A binder for this site had to cover a proline-rich loop and the neighbouring strands, where nonpolar side chains lay among exposed backbone groups and charges. Burying such a surface displaces water, so its polar atoms need new hydrogen-bond partners. The target was an (S)-ureidoglycine aminohydrolase cupin domain-containing protein from Micrococcaceae, possibly just one domain of it, and the binder was a 93-residue minibinder. All structures and binding effects here were computed, not measured.

Target sequence: MSAVATTIGAARWPMPNPVSPERVISGQPATSTLVLNDCVRAQSGLWKVSPGEFTTKLTGYQEFIHIVEGQGKLVRDDGETIILQPGVVVSLPEGWAGRWLIEATLVKVYTMVRSG

Starting binder: LYRQLLQVLEQMAREGLIDAADYRDYRRNLLGLQRIYQEARGMSRRERRALEREDLRQWINAIEHQYEEQQGGPNPALFKARIRQMRRVLRNN

Backbone model:
């Protein structure tokens, strides 16, 4: 299998999808996900999101995140807040639930590790 | 190719796997890809096909990714079957 490489500036970002309305708290956030690797146990790639606030819950996976662009917060349902800015790395365990608050278009490099 | 993918998407909406707003957004993006590649210039047929297939693969990936972000998405086994069906359609065309 061949290696896959890209930069944030050269990435072929797919057309964005608005976040599902049931998840949106404010704004009109839309996401674009460029999957770079996908296998049974894990998926990794790039994810870009425009400003807004929306819910998320990690059901059936945990996630390792490196923020490479943008500004915002991850706010856990129980009040824990993680400031997001370039250089921040985050490990989210399975079952983590909360919301993204995106203040400036944000890009993460992510790895989802699926349970099971 | 596009008609078959749209048919699977419509089936997913009828099955309650995606709501009406998401269906409209996914459909719009699918038809947008079709238009882009119908109007493409300055590339060979082989190049166009390769890029088109990659964009469609990522379109399918985005639908799956958004579903996985939802708490308690309905009928995950059926959802995964429909995603596999879309991937088979892409592979076979």
């Amino acid at each position: 299998m061949s290696a896959v490489a890209t930069t944030i500036g050269a990435a072929r970002w797919p057309m964005p999808n608005p976040v599902s309305p049931e998840r949106v708290i404010s704004g009109q956030p839309a996401t674009s996900t460029l999957v770079l690797n996908d296998c049974v146990r894990a998926q990794s790639g790039l994810w870009k999101v425009s400003p807004g606030e929306f819910t998320t819950k990690l059901t059936g996976y945990q996630e390792f995140i490196h923020i490479v662009e943008g500004q915002g917060k991850l706010v856990r349902d129980d009040g824990e807040t993680i400031i997001l800015q370039p250089g921040v790395v985050v490990s989210l365990p399975e079952g983590w639930a909360g919301r993204w608050l995106i203040e400036a278009t944000l890009v993460k490099v992510y790895t989802m590790v699926r349970s099971g | 190719l596009y008609r078959q993918l749209l048919q699977v998407l419509e089936q997913m909406a009828r099955e309650g796997l995606i709501d009406a707003a998401d269906y409209r957004d996914y459909r719009r993006n699918l038809l947008g890809l079709q238009r882009i590649y119908q109007e493409a210039r300055g590339m060979s047929r082989r190049e166009r096909r390769a890029l088109e297939r990659e964009d469609l693969r990522q379109w399918i990936n985005a639908i799956e990714h958004q579903y996985e972000e939802q708490q308690g998405g309905p009928n995950p086994a059926l959802f995964k079957a429909r995603i596999r069906q879309m991937r088979r359609v892409l592979r076979n065309n």

With glutamine in place of Ala62, predicted binding improved greatly over the start. In binder helix 3, alanine had only grazed target Asn17. Glutamine packed against target Pro14 and Thr33 and hydrogen-bonded to the backbone of Met15 and Thr33, so the gain probably came from filling space while satisfying polar groups. This mutant became the running best.

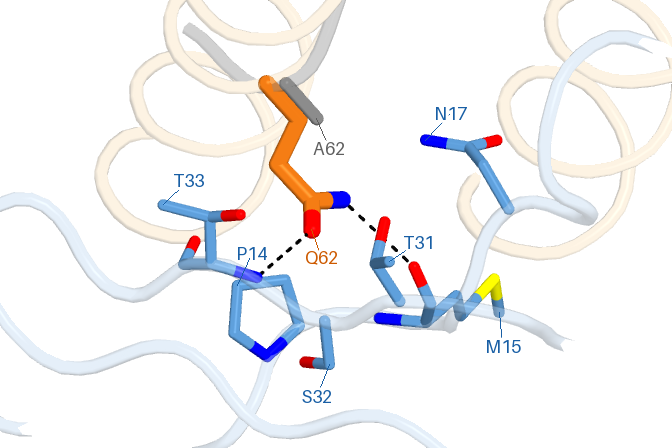
Glutamine (orange) in place of Ala62 (gray), with target Pro14, Met15, Asn17 and Thr33 in blue. The close-ups each come from a single predicted structure, whose polar contacts are dashed; the discussion ignores those that don't recur across predictions.

Serine in place of Ala21 was predicted to be neutral relative to the running best. Both small side chains rested on target Pro21 from helix 2, and the hydroxyl found no new partner. Alanine stayed.

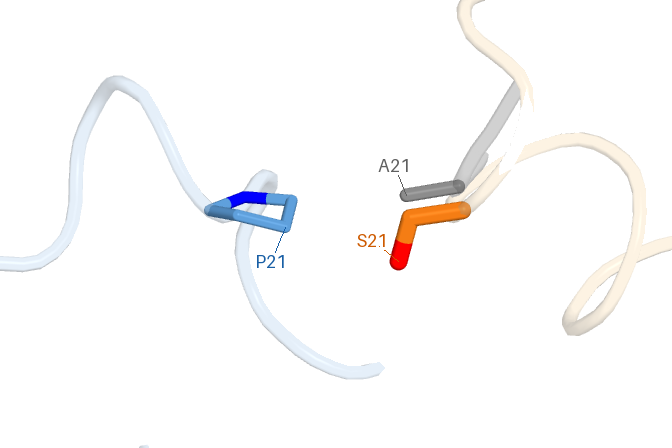
Serine in place of Ala21, beside target Pro21.

For serine in place of Asp25, the computed consequence was a gain in binding. This helix 2 position traded packing on target Pro18 for a hydrogen bond to Asn17, and binder Gln70 picked up one to target Ser20. A small hydroxyl may have suited this uncharged stretch better than a carboxylate. The change was carried forward.

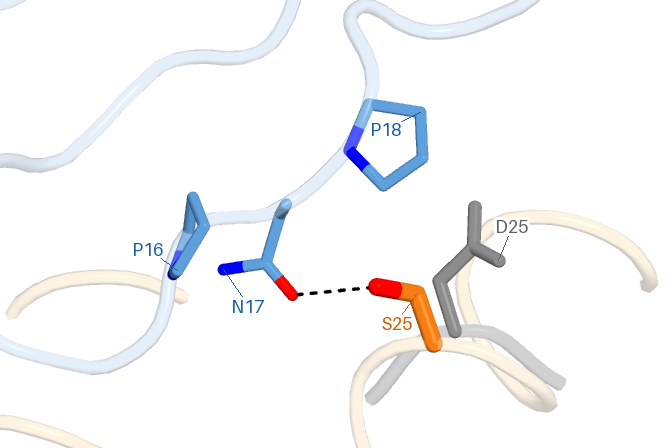
Serine in place of Asp25, with target Pro16, Asn17 and Pro18.

Swapped into the running best together, serine in place of Asn29 and glutamate in place of Gln58 severely impaired predicted binding. Binder Asn29, in helix 2, had hydrogen-bonded to target Asn17 and the backbone of Met15 and Pro16, while binder Gln58, in helix 3, had bonded to the backbone of target Val35. The mutant could not be placed reliably on the target, so losing those bonds was only a plausible cause, and neither change could be blamed alone.

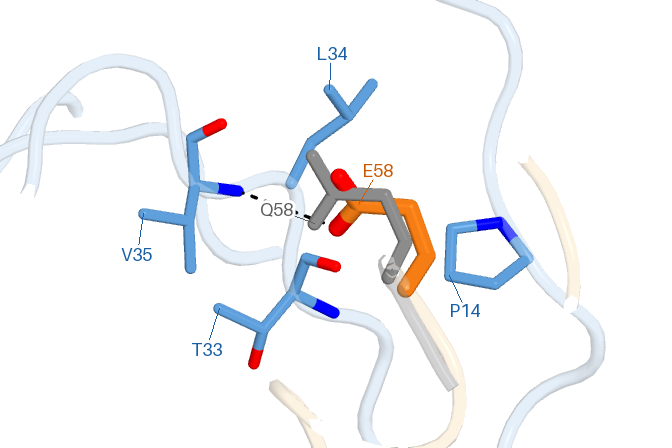
Glutamate in place of Gln58, with target Pro14, Thr33, Leu34 and Val35.

Introduced into helix 2, isoleucine in place of Tyr26 was a neutral change in the model. Packing on target Asn17 dwindled, and binder Gln66 lost its hydrogen bond to target Ser20, suggesting that neither contact mattered much. Tyrosine stayed.

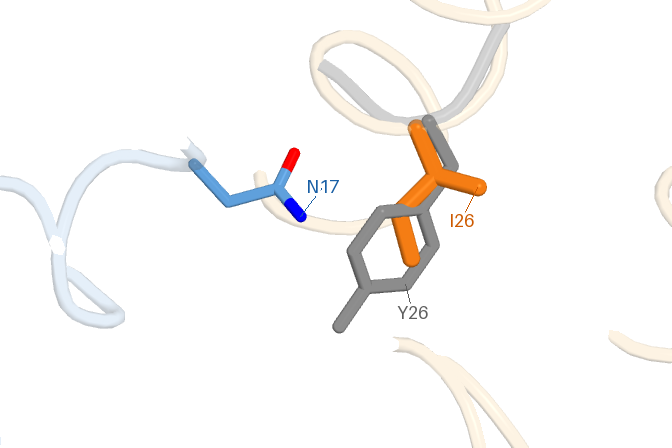
Isoleucine in place of Tyr26, beside target Asn17.

Against the running best, glutamate in place of Gly32 with glycine in place of Gln71 was predicted to make a better binder. Glu32, in helix 2, packed on target Met15, which glycine had hardly reached. In the loop after helix 3, Gly71 replaced packing on target Lys57 with a backbone-to-backbone hydrogen bond and added a backbone bond to target Thr59. Binder Glu68 also gained contacts with target Tyr61 and Met112, and binder Glu69 with target Trp47. Glycine's flexibility may have let this segment settle closer, though the credit could not be divided. Both changes were kept.

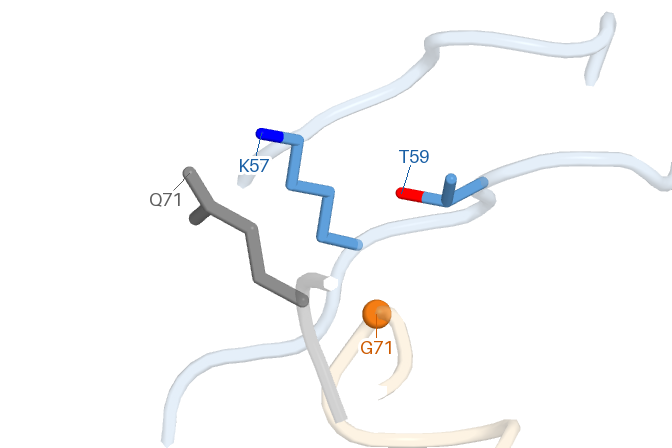
Glycine in place of Gln71, with target Lys57 and Thr59.

With glutamine in place of Glu32, predicted binding was unchanged from the new running best. Either side chain lay against target Met15, so the charge seemed unimportant. Glutamate stayed.

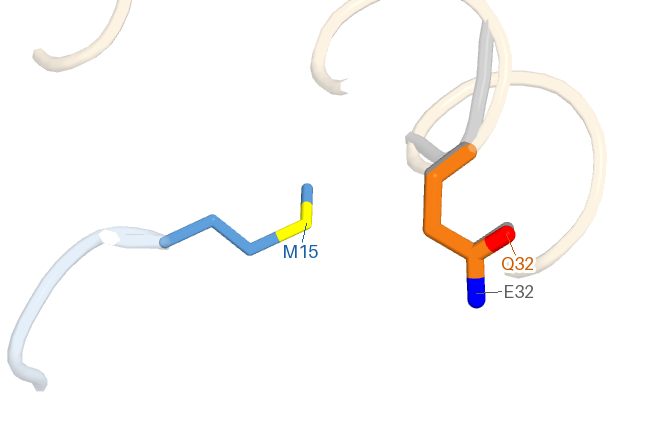
Glutamine in place of Glu32, beside target Met15.

Arginine in place of Glu68, together with lysine in place of Arg82, was expected to be neutral for binding. In helix 3, Arg68 turned a salt bridge with target Arg114 into a like-charge encounter, perhaps offset by a new hydrogen bond to target Gln43 and packing on Tyr61. Binder position 82, in helix 4, had no lasting target contact either way. Neither change was kept.

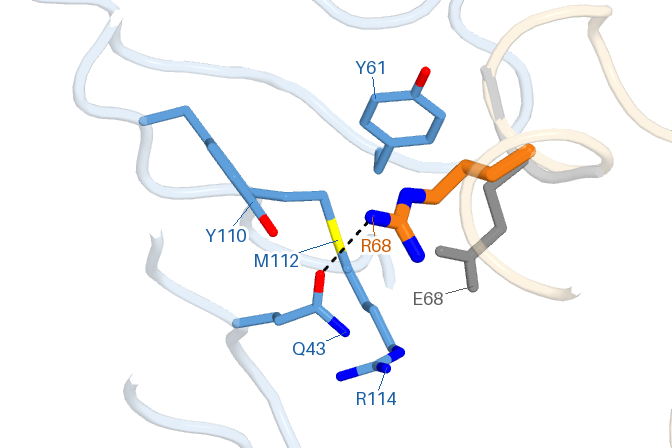
Arginine in place of Glu68, with target Gln43, Tyr61, Met112 and Arg114.

For tryptophan in place of Gln58 with tyrosine in place of Gly71, the computed consequence was a large loss. Tryptophan still covered target Pro14, Leu34 and Val35 but lacked the hydrogen bond to the Val35 backbone. Tyrosine gave up the bonds to target Lys57 and Thr59. A new salt bridge from binder Glu54 to target Arg12 evidently did not compensate.

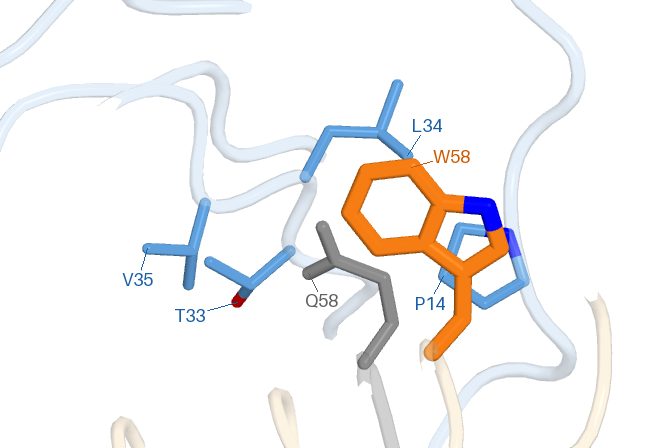
Tryptophan in place of Gln58, with target Pro14, Thr33, Leu34 and Val35.

Swapped into the running best alone, tyrosine in place of Gly71 impaired predicted binding. Like the original glutamine, it leaned on target Lys57 without the backbone bonds, consistent with this loop preferring glycine. The loss was smaller than in the preceding mutant, implying that binder Trp58 had added its own cost.

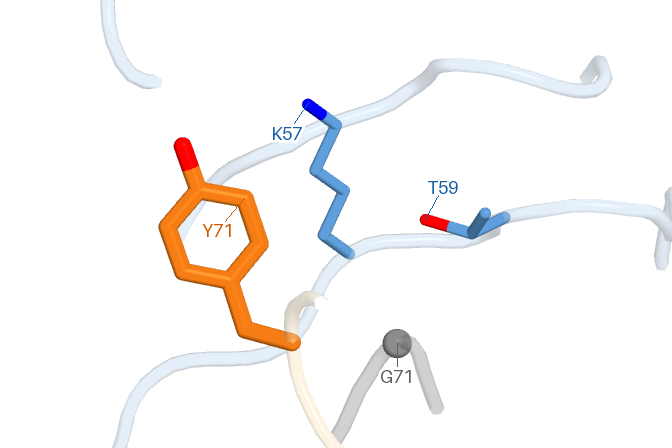
Tyrosine in place of Gly71, with target Lys57 and Thr59.

Introduced into helix 2, leucine in place of Arg28 was neutral for modelled binding. Arginine had only brushed target Pro18 and leucine made no persistent contact, so little seemed at stake. Arginine stayed.

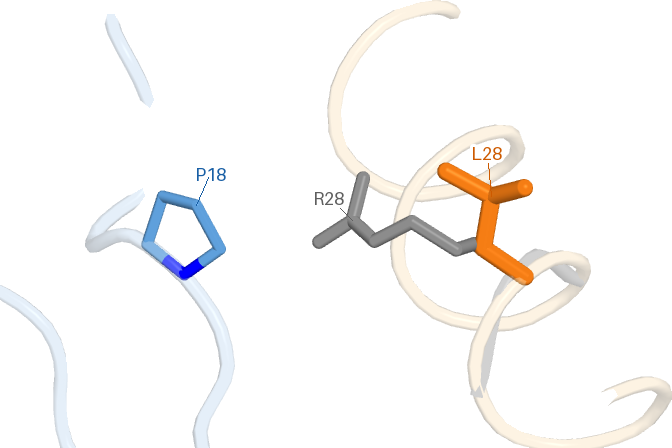
Leucine in place of Arg28, with target Pro18.

Against the running best, valine in place of Tyr26 with histidine in place of Asp55 was predicted to make a much poorer binder. Histidine, in helix 3, lost the salt bridge to target Arg12. Valine scarcely reached target Asn17, and binder Ser25 lost its hydrogen bond there, although binder Gln66 gained one. Since isoleucine had been tolerated at position 26, the salt bridge was the likelier cause, but it was never tested alone.

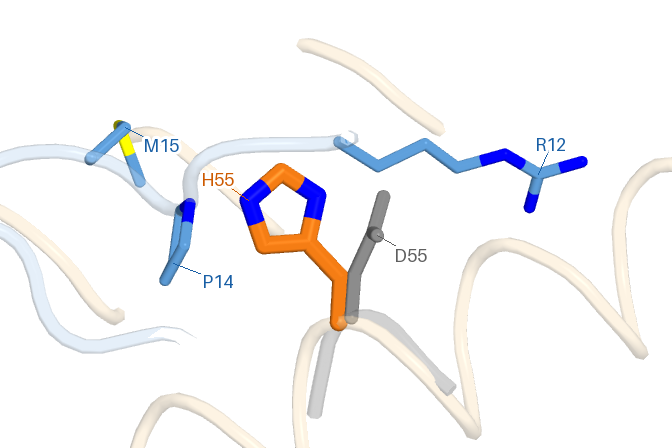
Histidine in place of Asp55, with target Arg12, Pro14 and Met15.

With phenylalanine in place of Asn29, predicted binding weakened sharply. The ring packed against target Pro14 and Met15 but could not reproduce the hydrogen bonds to Asn17 and the Pro16 backbone. Extra nonpolar surface was apparently a poor substitute for an amide matched to this loop.

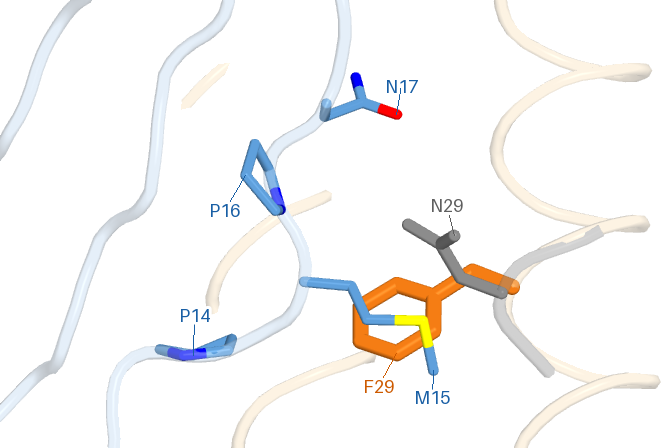
Phenylalanine in place of Asn29, with target Pro14, Met15, Pro16 and Asn17.

Arginine in place of Ser25, together with tyrosine in place of Glu68, was predicted to be detrimental. Arginine, like the starting aspartate, lay on target Pro18 without bonding to Asn17. Tyrosine exchanged the salt bridge to target Arg114 for packing on Tyr61. The earlier tolerance at binder position 68 pointed toward position 25 as the cause, without proving it.

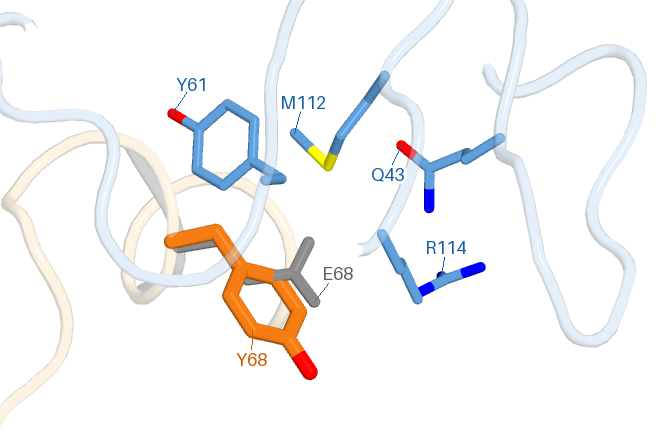
Tyrosine in place of Glu68, with target Gln43, Tyr61, Met112 and Arg114.

Swapped into the running best, asparagine in place of Asp22 and isoleucine in place of Asn61 strongly impaired computed binding. Yet Asn22, in helix 2, kept the hydrogen bond to target Ser20, and Ile61, in helix 3, still touched target Val35 while also reaching Asp38. Binder Gln58 slipped off target Pro14, but the contacts did not explain so large a loss.

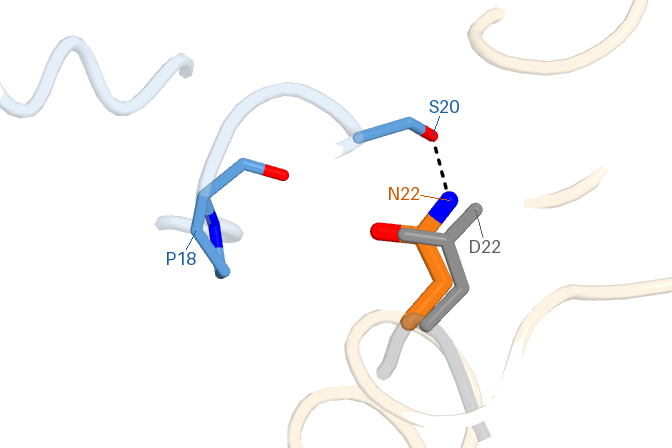
Asparagine in place of Asp22, with target Pro18 and Ser20.

Introduced into helix 3, valine in place of Glu69 was a neutral change in the model. Glutamate had formed a salt bridge with target Arg23 and hydrogen bonds with Trp47, Thr56 and Lys57, whereas valine simply packed on target Met112. Binder Gly71 also lost its bond to target Lys57, while binder Tyr37 gained one to target Arg12. Why so much rearrangement cost so little was unclear. Glutamate stayed.

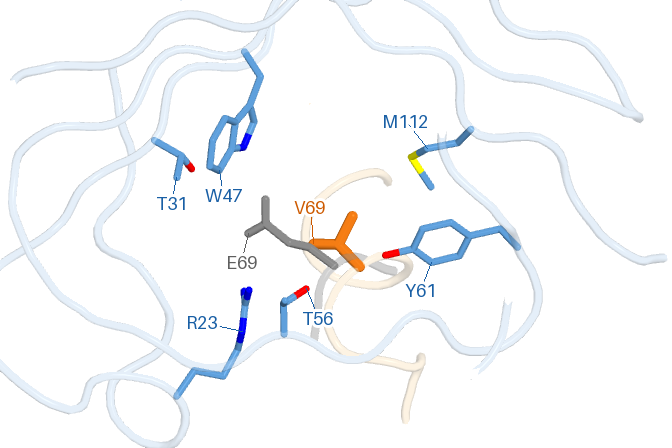
Valine in place of Glu69, with target Arg23, Trp47, Thr56 and Met112.

Against the running best, tyrosine in place of Leu33 was predicted to leave binding about the same. From helix 2, it kept the packing on target Met15 and added a hydrogen bond to that residue's backbone, which may only have repaid the cost of desolvating the hydroxyl. Leucine stayed.

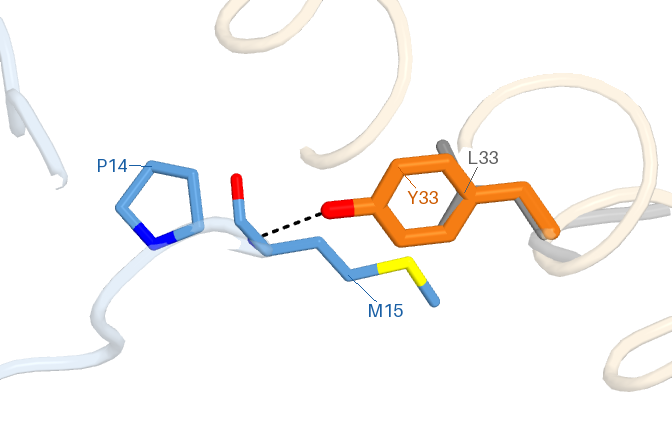
Tyrosine in place of Leu33, with target Pro14 and Met15.

With phenylalanine in place of Glu68, predicted binding was essentially unchanged. The ring lay on target Tyr61 and Met112, and the backbone bond to Tyr61 survived, so the salt bridge to target Arg114 appeared replaceable. The change was not kept.

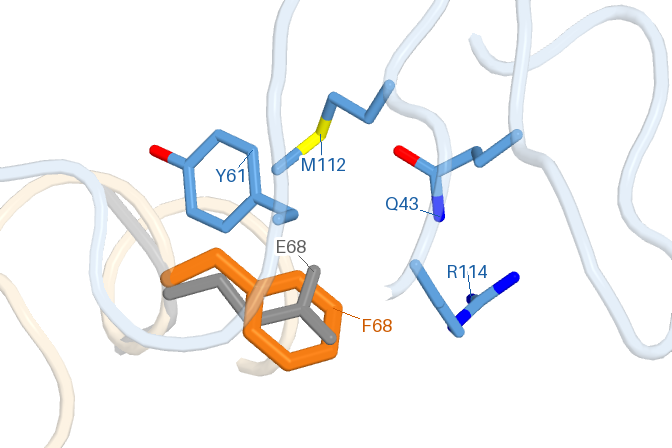
Phenylalanine in place of Glu68, with target Gln43, Tyr61, Met112 and Arg114.

Arginine in place of Gln70, together with glutamate in place of Arg87, was expected to be neutral. At the end of helix 3, Arg70 stayed against target Arg23 and added a salt bridge to Glu22 and a hydrogen bond to Ser20. In binder helix 4, Glu87 lost the salt bridge to target Asp38. The effects may have cancelled, or both may have been small, and neither change was kept.

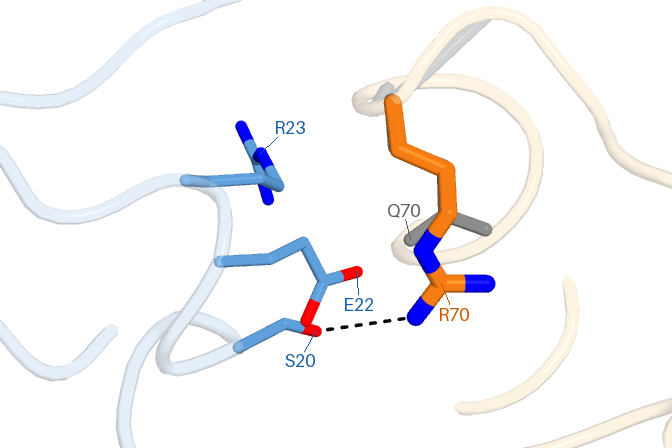
Arginine in place of Gln70, with target Ser20, Glu22 and Arg23.

The best design overall carried serine in place of Asp25, glutamate in place of Gly32, glutamine in place of Ala62 and glycine in place of Gln71. It was predicted to bind far better than the start, with a confidently modelled interface.

Final binder: LYRQLLQVLEQMAREGLIDAADYRSYRRNLLELQRIYQEARGMSRRERRALEREDLRQWINQIEHQYEEQGGGPNPALFKARIRQMRRVLRNN

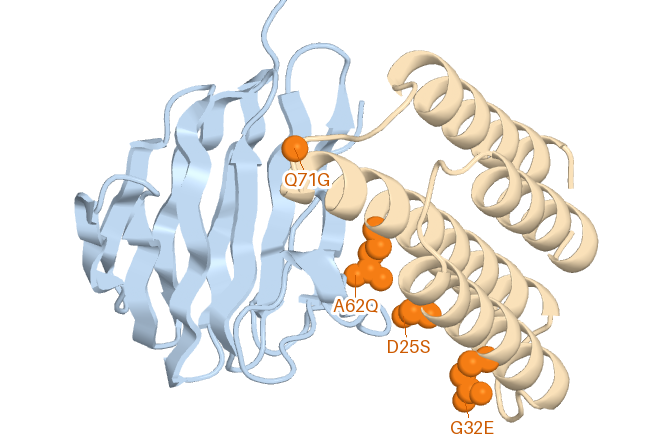
The final complex, with the target pale blue, the binder pale orange and side chains that differ from the start as orange spheres.

For this target, the predictions favored binder amides that could pack while hydrogen-bonding to exposed backbone: Gln62 to target Met15 and Thr33, Asn29 to target Pro16 and, on less direct evidence, Gln58 to target Val35. They also favored a small hydroxyl at binder position 25, facing target Asn17, and glycine at 71, beside target Lys57 and Thr59. Binder Asp55, opposite target Arg12, looked worth preserving, as did binder Asp22 and Asn61, although each was changed only as part of a pair.

Binder positions 21, 26, 28, 32, 33, 68 and 69 each tolerated a different side chain, and extra contacts alone did not guarantee a predicted gain. The changes to avoid were those that put an aromatic ring at 29, 58 or 71, where added bulk came at the expense of hydrogen bonds to the target's backbone.